Interviewer: The target is a response regulator from Acetobacteraceae, possibly just one domain: MLNGKRILVVEDEFVVSMMLEDVLTDAGAMVLGPAVSVRDALGLLDVAMLDGGVSAAVLDLRLGRENGIVVADALRKCGVPYVFTTGLGEFAELEQHEDAPVLAKPYSLRGLMQTLEKLLLDGNRFVMSPDDARQTKVPETH

The starting binder is a nanobody, numbered sequentially along its chain: QVQLQESGGGLVQAGGSLRLSCAASGSGFSIDLMGWYRQAPGKQREFVAISRDDETDIAGSVKGRFTISRDNAKNTVYLQMNSLEPEDTAVYYCNVYQDARRYWGQGTQVTVSA

The two are predicted to dock like this:
Amino acid sequence: MLNGKRILVVEDEFVVSMMLEDVLTDAGAMVLGPAVSVRDALGLLDVAMLDGGVSAAVLDLRLGRENGIVVADALRKCGVPYVFTTGLGEFAELEQHEDAPVLAKPYSLRGLMQTLEKLLLDGNRFVMSPDDARQTKVPETH
Amino acid sequence: QVQLQESGGGLVQAGGSLRLSCAASGSGFSIDLMGWYRQAPGKQREFVAISRDDETDIAGSVKGRFTISRDNAKNTVYLQMNSLEPEDTAVYYCNVYQDARRYWGQGTQVTVSA
Repeated sequence: MLNGKRILVVEDEFVVSMMLEDVLTDAGAMVLGPAVSVRDALGLLDVAMLDGGVSAAVLDLRLGRENGIVVADALRKCGVPYVFTTGLGEFAELEQHEDAPVLAKPYSLRGLMQTLEKLLLDGNRFVMSPDDARQTKVPETH
Repeated sequence: QVQLQESGGGLVQAGGSLRLSCAASGSGFSIDLMGWYRQAPGKQREFVAISRDDETDIAGSVKGRFTISRDNAKNTVYLQMNSLEPEDTAVYYCNVYQDARRYWGQGTQVTVSA
């Protein structure tokens, strides 16, 4: 359950964004957005961080011709945990963000909800960094 | 927690072939995605291939030379690497997703000599 949580949704496909809003609202969340572009998402994030904060984000990797990497960078700066949603052919685009949690399309609503609940408890612990996390054997590029 | 065991790396001459394997083990066994990344000395780690059941994607730089496959009964993913070139020299990492969480192998060295 997501009672009292503020979830930013970044998704440019109308049917998908409406489904996400319905599911998250039924779970007790306040949906911020849905934002349909990088510009919309960044603007909404800025406003929301000044008014109530953002508990977590669901971020589509592909937003029309843009990708969501810039939004993910901003979410990380704000300390907002997030999950990418992505198609199988888009995994090459995650090379600089290989540690981010990912739901591959098609994903189940149950899988989405479980992922969000984990993010709200643990943050982006799915992101393995030598600076922030326990020792791991996954190499880091610098 | 998922444990990954990679094998099959080594030294090979240009034009040769290698087959990498990665077996996944652990409790709570539903592995959604299995794949391969590689990191050459002094470069960023790069995507090589990924598989979900019968769907696959392969990086353009190795398309036609590399093939990914998996044996779901053994929770094992394979990377068949043919027509190897010196530019394929790298540490190859197994990567899997379980419940949106990524797990990485320790890597296996592939060295392609001219």

Where do they meet?

Designer: The nanobody's three CDR loops and some framework residues cover a largely hydrophobic target surface, including helical L88 and F91 and the strand from V102 to A104. Its R45 forms a salt bridge with target E98. All structures and binding effects here are computed predictions, not laboratory measurements.

Interviewer: The first trial makes R52K, E55F and D57E in CDR2. R52 hydrogen-bonds to the target backbone at A104, K105 and P106, while E55 rests on target L88 and D57 on G89. What happens?

Designer: Predicted binding is reduced. No reliable bound arrangement emerges, so the three effects can't be separated.

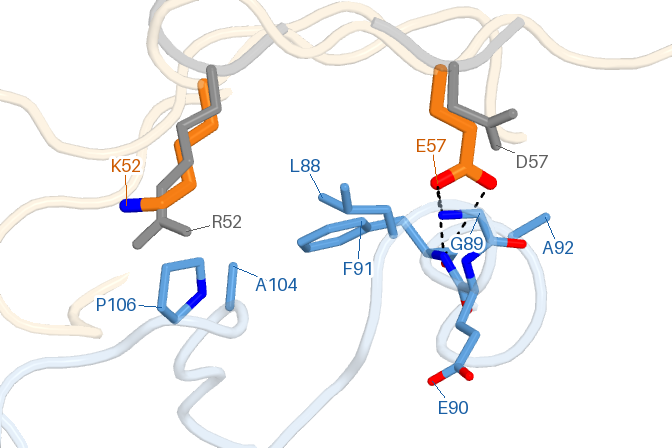
D57E and R52K near target L88, G89, A104 and P106, with old side chains gray, new ones orange and target residues blue. Only one of the repeated predictions is pictured each time, with dashes for its possible hydrogen bonds; only those that persist from model to model count as bonds in the text.

Interviewer: What about I50V alone? That CDR2 isoleucine lies against target L88 and F91.

Designer: It is predicted to weaken binding, and the nanobody's placement becomes uncertain. Valine is one carbon shorter and may leave a gap between those hydrophobic side chains.

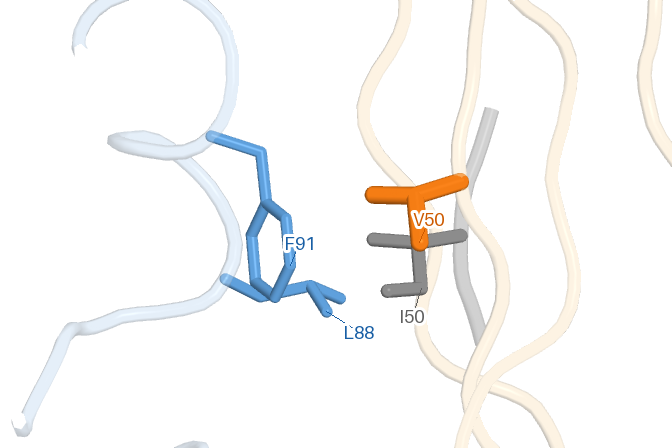
I50V beside target L88 and F91.

Interviewer: Take L33I, D57E and Y97F. L33 in CDR1 touches target F91 and A104, D57 touches G89, and Y97 in CDR3 meets F91 and V102.

Designer: Together they are expected to reduce affinity, with no dependable complex to inspect. Isoleucine branches nearer the backbone than leucine and might fit differently against F91, but no substitution is isolated.

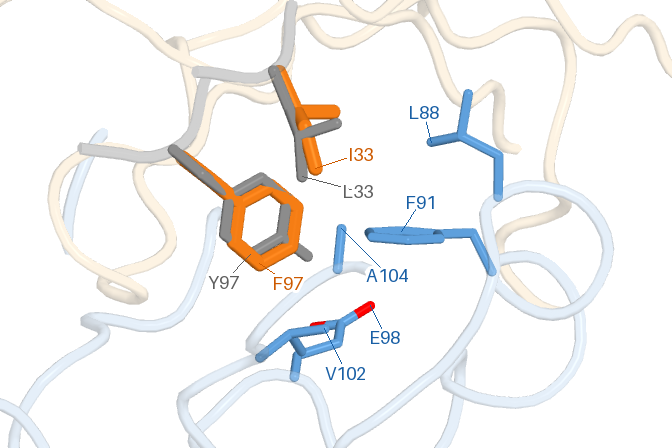
Y97F and L33I near target F91, V102 and A104.

Interviewer: And L33K, A100D and R101I? L33 sits on target F91 and A104. In CDR3, A100 makes a backbone hydrogen bond with target V102 and contacts L103 and T115, while R101 reaches F126.

Designer: Predicted binding is reduced, without a trustworthy docked structure. Two charges replace nonpolar side chains in the interface, and burying them could be costly.

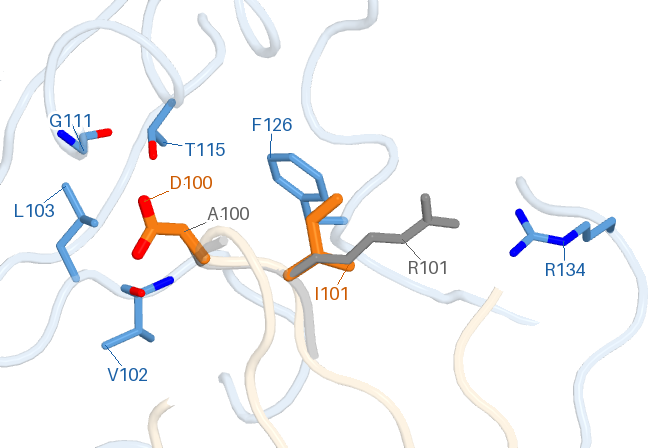
A100D and R101I, overlaid on the earlier design's pose, near target V102, L103, T115 and F126.

Interviewer: Suppose A100G simply removes the methyl group beside target L103 and T115.

Designer: That is predicted to weaken binding, and the binding position is unresolved. Glycine can still make backbone hydrogen bonds, so lost packing or a floppier loop is the likelier cause.

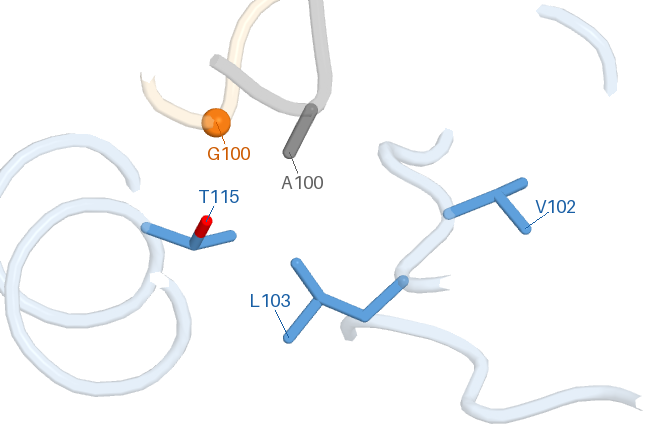
A100G with target V102, L103 and T115.

Interviewer: How does R52K fare alone, replacing the arginine bonded to the target backbone from A104 to P106?

Designer: Predicted binding is essentially unchanged, so the starting sequence remains the best design so far. The nanobody shifts, and lysine loses the hydrogen bonds but lies against target L88, A104, K105 and P106. Binder D57 also gains contact with L88. The added packing may offset the loss.

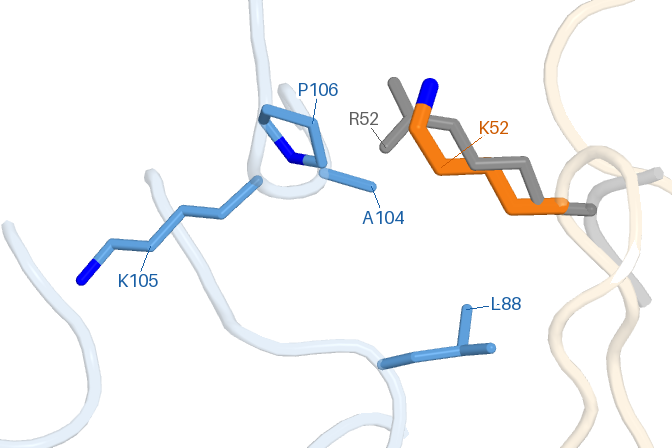
R52K among target L88, A104, K105 and P106.

Interviewer: Now I50V, R52P and D57S. The old residues contact target L88 and F91, the stretch from A104 to P106, and G89, respectively.

Designer: The combination is expected to reduce affinity and yields no convincing complex. I50V is already unfavorable alone, and proline can't donate arginine's hydrogen bonds. That leaves the serine hard to judge.

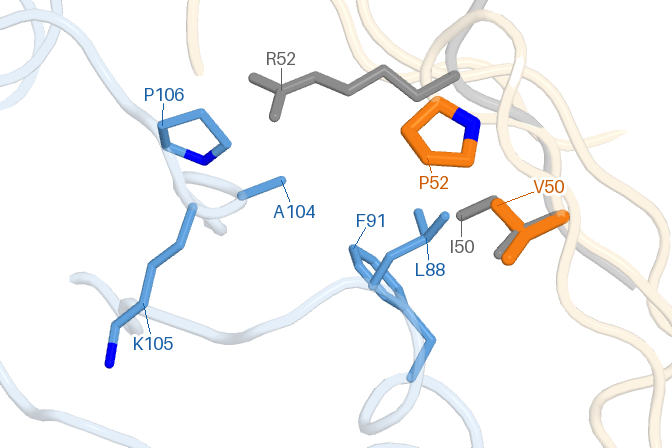
R52P and I50V, overlaid on the earlier design's pose, near target L88, F91 and A104 to P106.

Interviewer: What does R101F do in CDR3, where arginine touches target F126?

Designer: Predicted binding is greatly improved, making this the best design so far. The nanobody repositions, and phenylalanine contacts target P101, T115, K118 and L119 as well as F126. The ring probably suits this patch because proline, leucine and lysine's carbon chain all offer nonpolar surface.

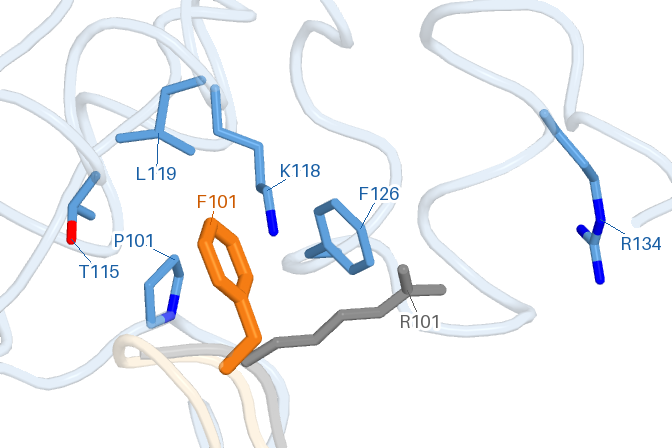
R101F with target P101, T115, K118, L119 and F126.

Interviewer: On that background come D57S, Y97F and D99L. D57 meets target G89, Y97 meets F91 and V102, and binder D99 now only grazes T115.

Designer: They are predicted to strengthen binding, and all three join R101F in the best design so far. S57 touches target L88 and hydrogen-bonds to its backbone, F97 keeps tyrosine's partners, and L99 rests on Q114. As the nanobody shifts, its F47 gains a backbone hydrogen bond with target E95 and its A100 reaches target P101, though W104 loses a hydrogen bond to target D99. Shedding two negative charges may ease burial, but the credit belongs to the set.

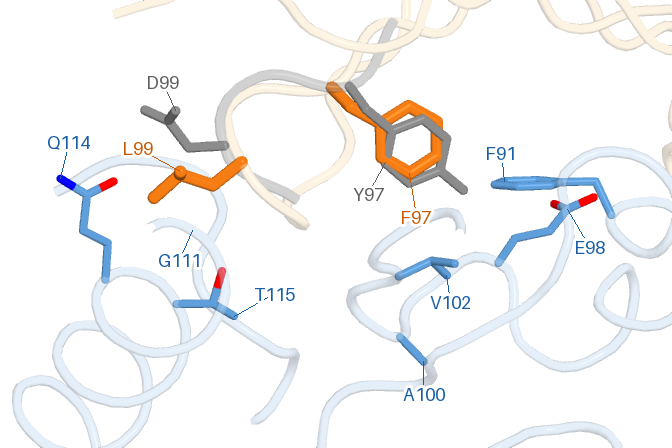
Y97F and D99L near target F91, V102, Q114 and T115.

Interviewer: Next are S30P, R52K and A100G. S30 in CDR1 has no lasting target contact, R52 now bonds to target A104 and P106, and A100 lies along target P101 to L103 and T115.

Designer: Predicted binding is reduced. P30 makes no steady contact, and lysine again trades hydrogen bonds for packing. Glycine keeps the backbone bond to target V102 but loses alanine's packing, while binder F101 slips off T115. The missing methyl is a plausible cause, given the earlier A100G result.

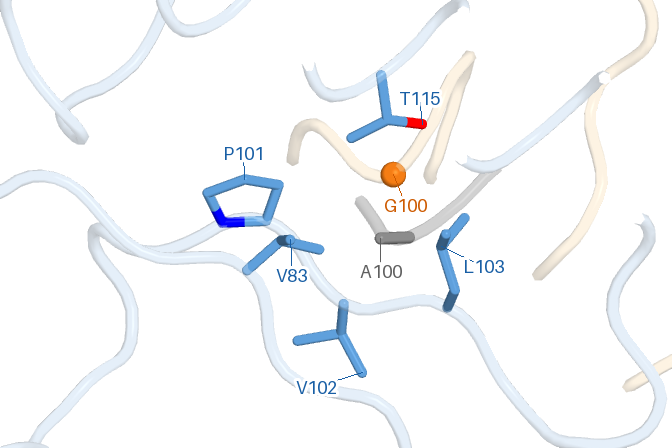
A100G near target V83, P101, V102, L103 and T115.

Interviewer: Consider T56I, F101G and Y103F. T56 in CDR2 brushes target L88, F101 covers P101, T115, K118 and L119, and Y103 in CDR3 has no consistent partner.

Designer: These are expected to reduce affinity sharply. I56 still just brushes L88, and F103 reaches target V127, but G101 only skims F126. The nanobody moves, separating its Y37 from target E98 and its I50 from L88. Losing the ring at 101 probably matters most, though it isn't isolated here.

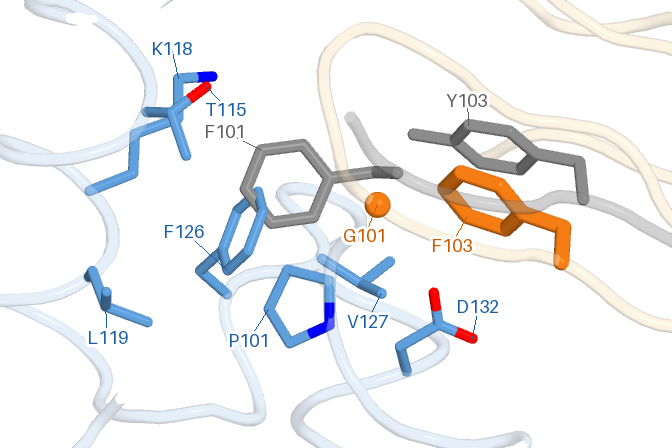
F101G and Y103F near target P101, T115, K118, L119, F126 and V127.

Interviewer: What of R52S, T56E and L99H? R52 holds the target backbone at A104 and P106, T56 grazes L88, and L99 rests on Q114.

Designer: Predicted binding is greatly reduced. S52 and E56 make only glancing contact with target L88, as H99 does with Q114 and T115. Serine seems too short to replace arginine, and weaker packing at 99 may add to the loss.

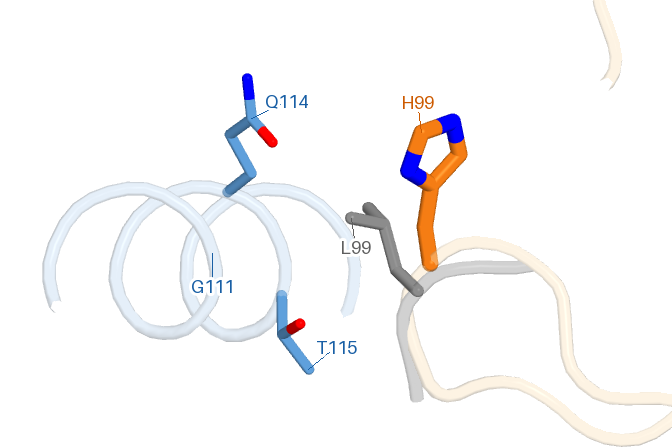
L99H beside target G111, Q114 and T115.

Interviewer: Binder Q98, in CDR3, has no steady target contact. How about Q98E?

Designer: Predicted binding is about the same, and glutamine stays. The glutamate only brushes target K118, perhaps too loosely for their opposite charges to help.

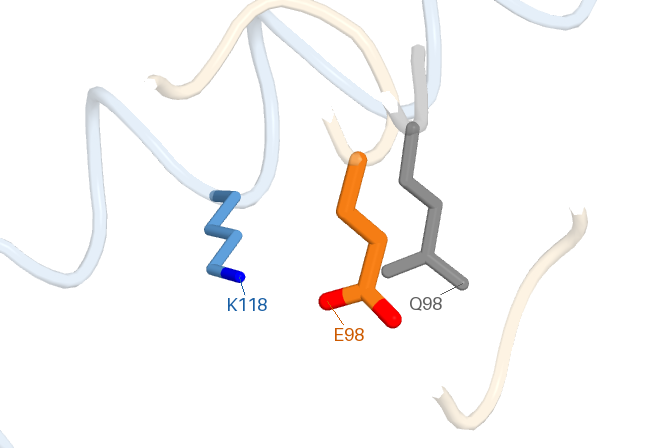
Binder Q98E near target K118.

Interviewer: And I58Y, at a CDR2 position that also lacks a regular partner?

Designer: It leaves predicted binding effectively unchanged and isn't kept. Tyrosine finds no steady contact either, so its bulk presumably adds nothing to the interface.

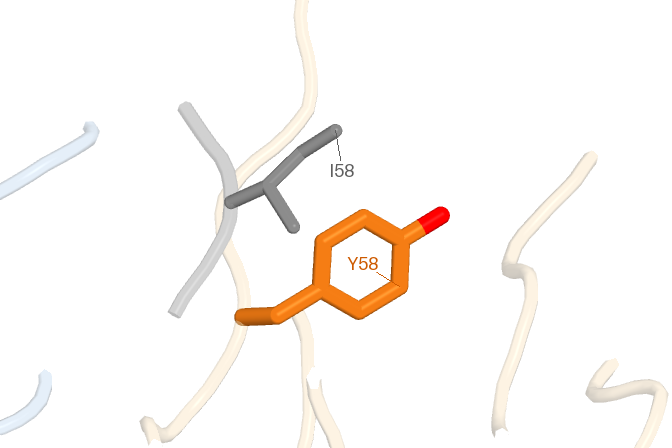
I58Y, with no target residue close enough to draw.

Interviewer: L33P replaces the CDR1 leucine lying on target F91 and A104. What follows?

Designer: It is predicted to weaken binding substantially. Proline touches target L88 instead of those two, and binder L99 leaves Q114, although it gains a backbone hydrogen bond with T115. Proline likely lacks leucine's reach and may also distort the local backbone.

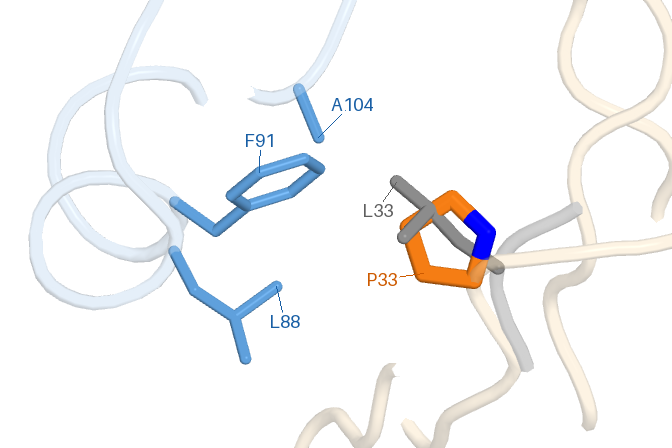
L33P with target L88, F91 and A104.

Interviewer: A100I enlarges the side chain against target P101, V102, L103 and T115. With what result?

Designer: Predicted binding is strongly reduced, and no credible bound structure remains. With the backbone bonded to target V102, there may be little room for a branched side chain. Taken with glycine, this suggests a space that suits one methyl group.

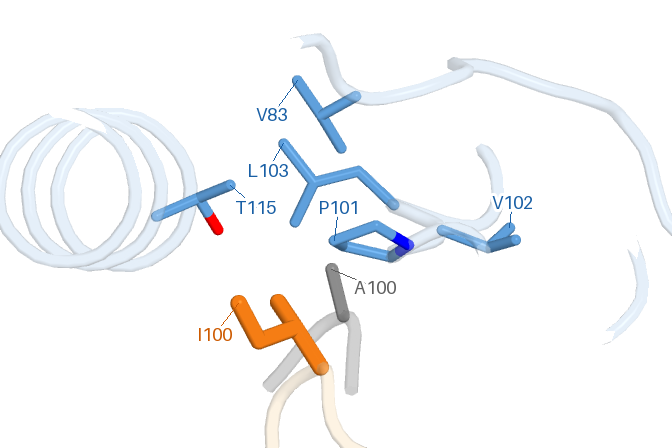
A100I among target V83, P101, V102, L103 and T115.

Interviewer: What if R52V replaces the arginine bonded to target A104 and P106?

Designer: That is expected to reduce affinity markedly, with the nanobody's position left in doubt. Valine offers neither arginine's hydrogen bonds nor lysine's reach, which suggests this position needs a long side chain, perhaps a positive one.

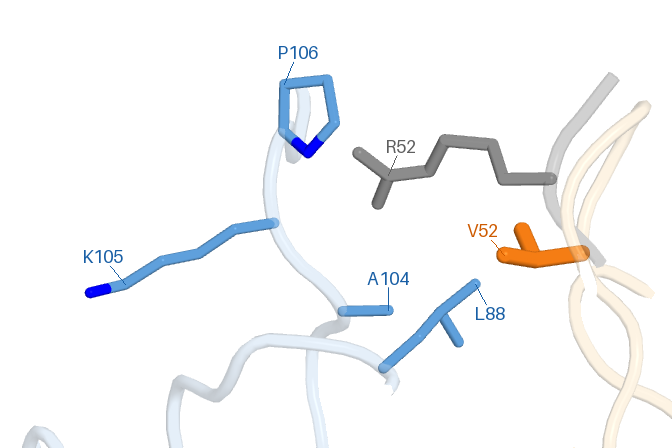
R52V near target L88, A104, K105 and P106.

Interviewer: Then S30R, R52K and D54E. Neither S30 nor CDR2's D54 holds a steady target contact, while R52 bonds to A104 and P106.

Designer: Predicted binding is reduced. R30 and E54 find no lasting partners, and lysine lies against target L88, A104 and P106 without the hydrogen bonds. Those bonds may matter more in this design, but R52K alone was neutral earlier, so the contacts don't settle the cause.

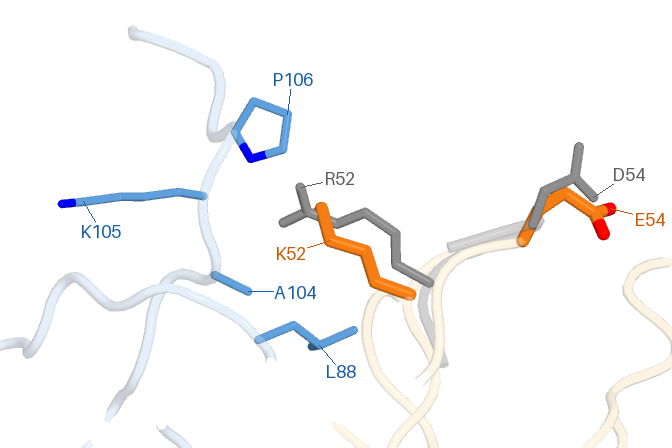
R52K and D54E near target L88, A104, K105 and P106.

Interviewer: Which design comes out best overall?

Designer: The one carrying D57S, Y97F, D99L and R101F: QVQLQESGGGLVQAGGSLRLSCAASGSGFSIDLMGWYRQAPGKQREFVAISRDDETSIAGSVKGRFTISRDNAKNTVYLQMNSLEPEDTAVYYCNVFQLAFRYWGQGTQVTVSA

Its predicted binding is greatly improved over the start, with moderate confidence in the modelled interface.

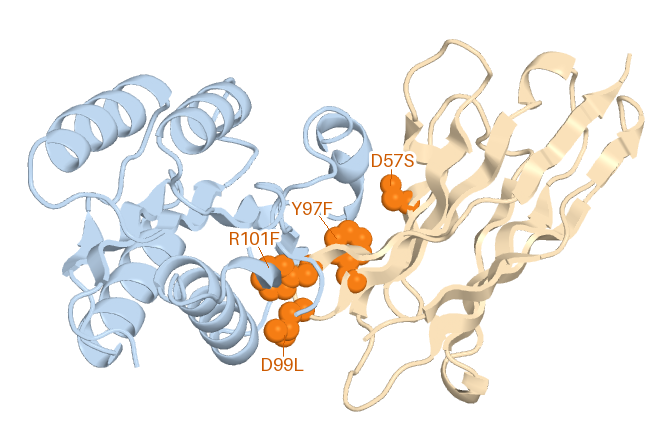
The final complex, with the target pale blue, the binder pale orange and the substituted side chains as orange spheres.

Interviewer: So what does this target want from a binder?

Designer: The predictions favor well-fitted hydrophobic side chains: phenylalanine at binder position 101 against target P101, T115, K118 and L119, with L33, I50 and an aromatic residue at 97 around target F91. They favor alanine at 100, its backbone bonded to target V102, and a long side chain at 52, preferably arginine, reaching A104 and P106. S57, F97 and L99 are favored as a group. Framework F47 also meets target F91, and Y37, R45 and W104 gather around target E98, though none is varied here.

The predictions argue against shortening 50 or 52, putting proline at 33, removing the ring at 101, or making 100 either smaller or bulkier. Substitutions at 58 and 98, outside the steady contacts, bring no predicted gain.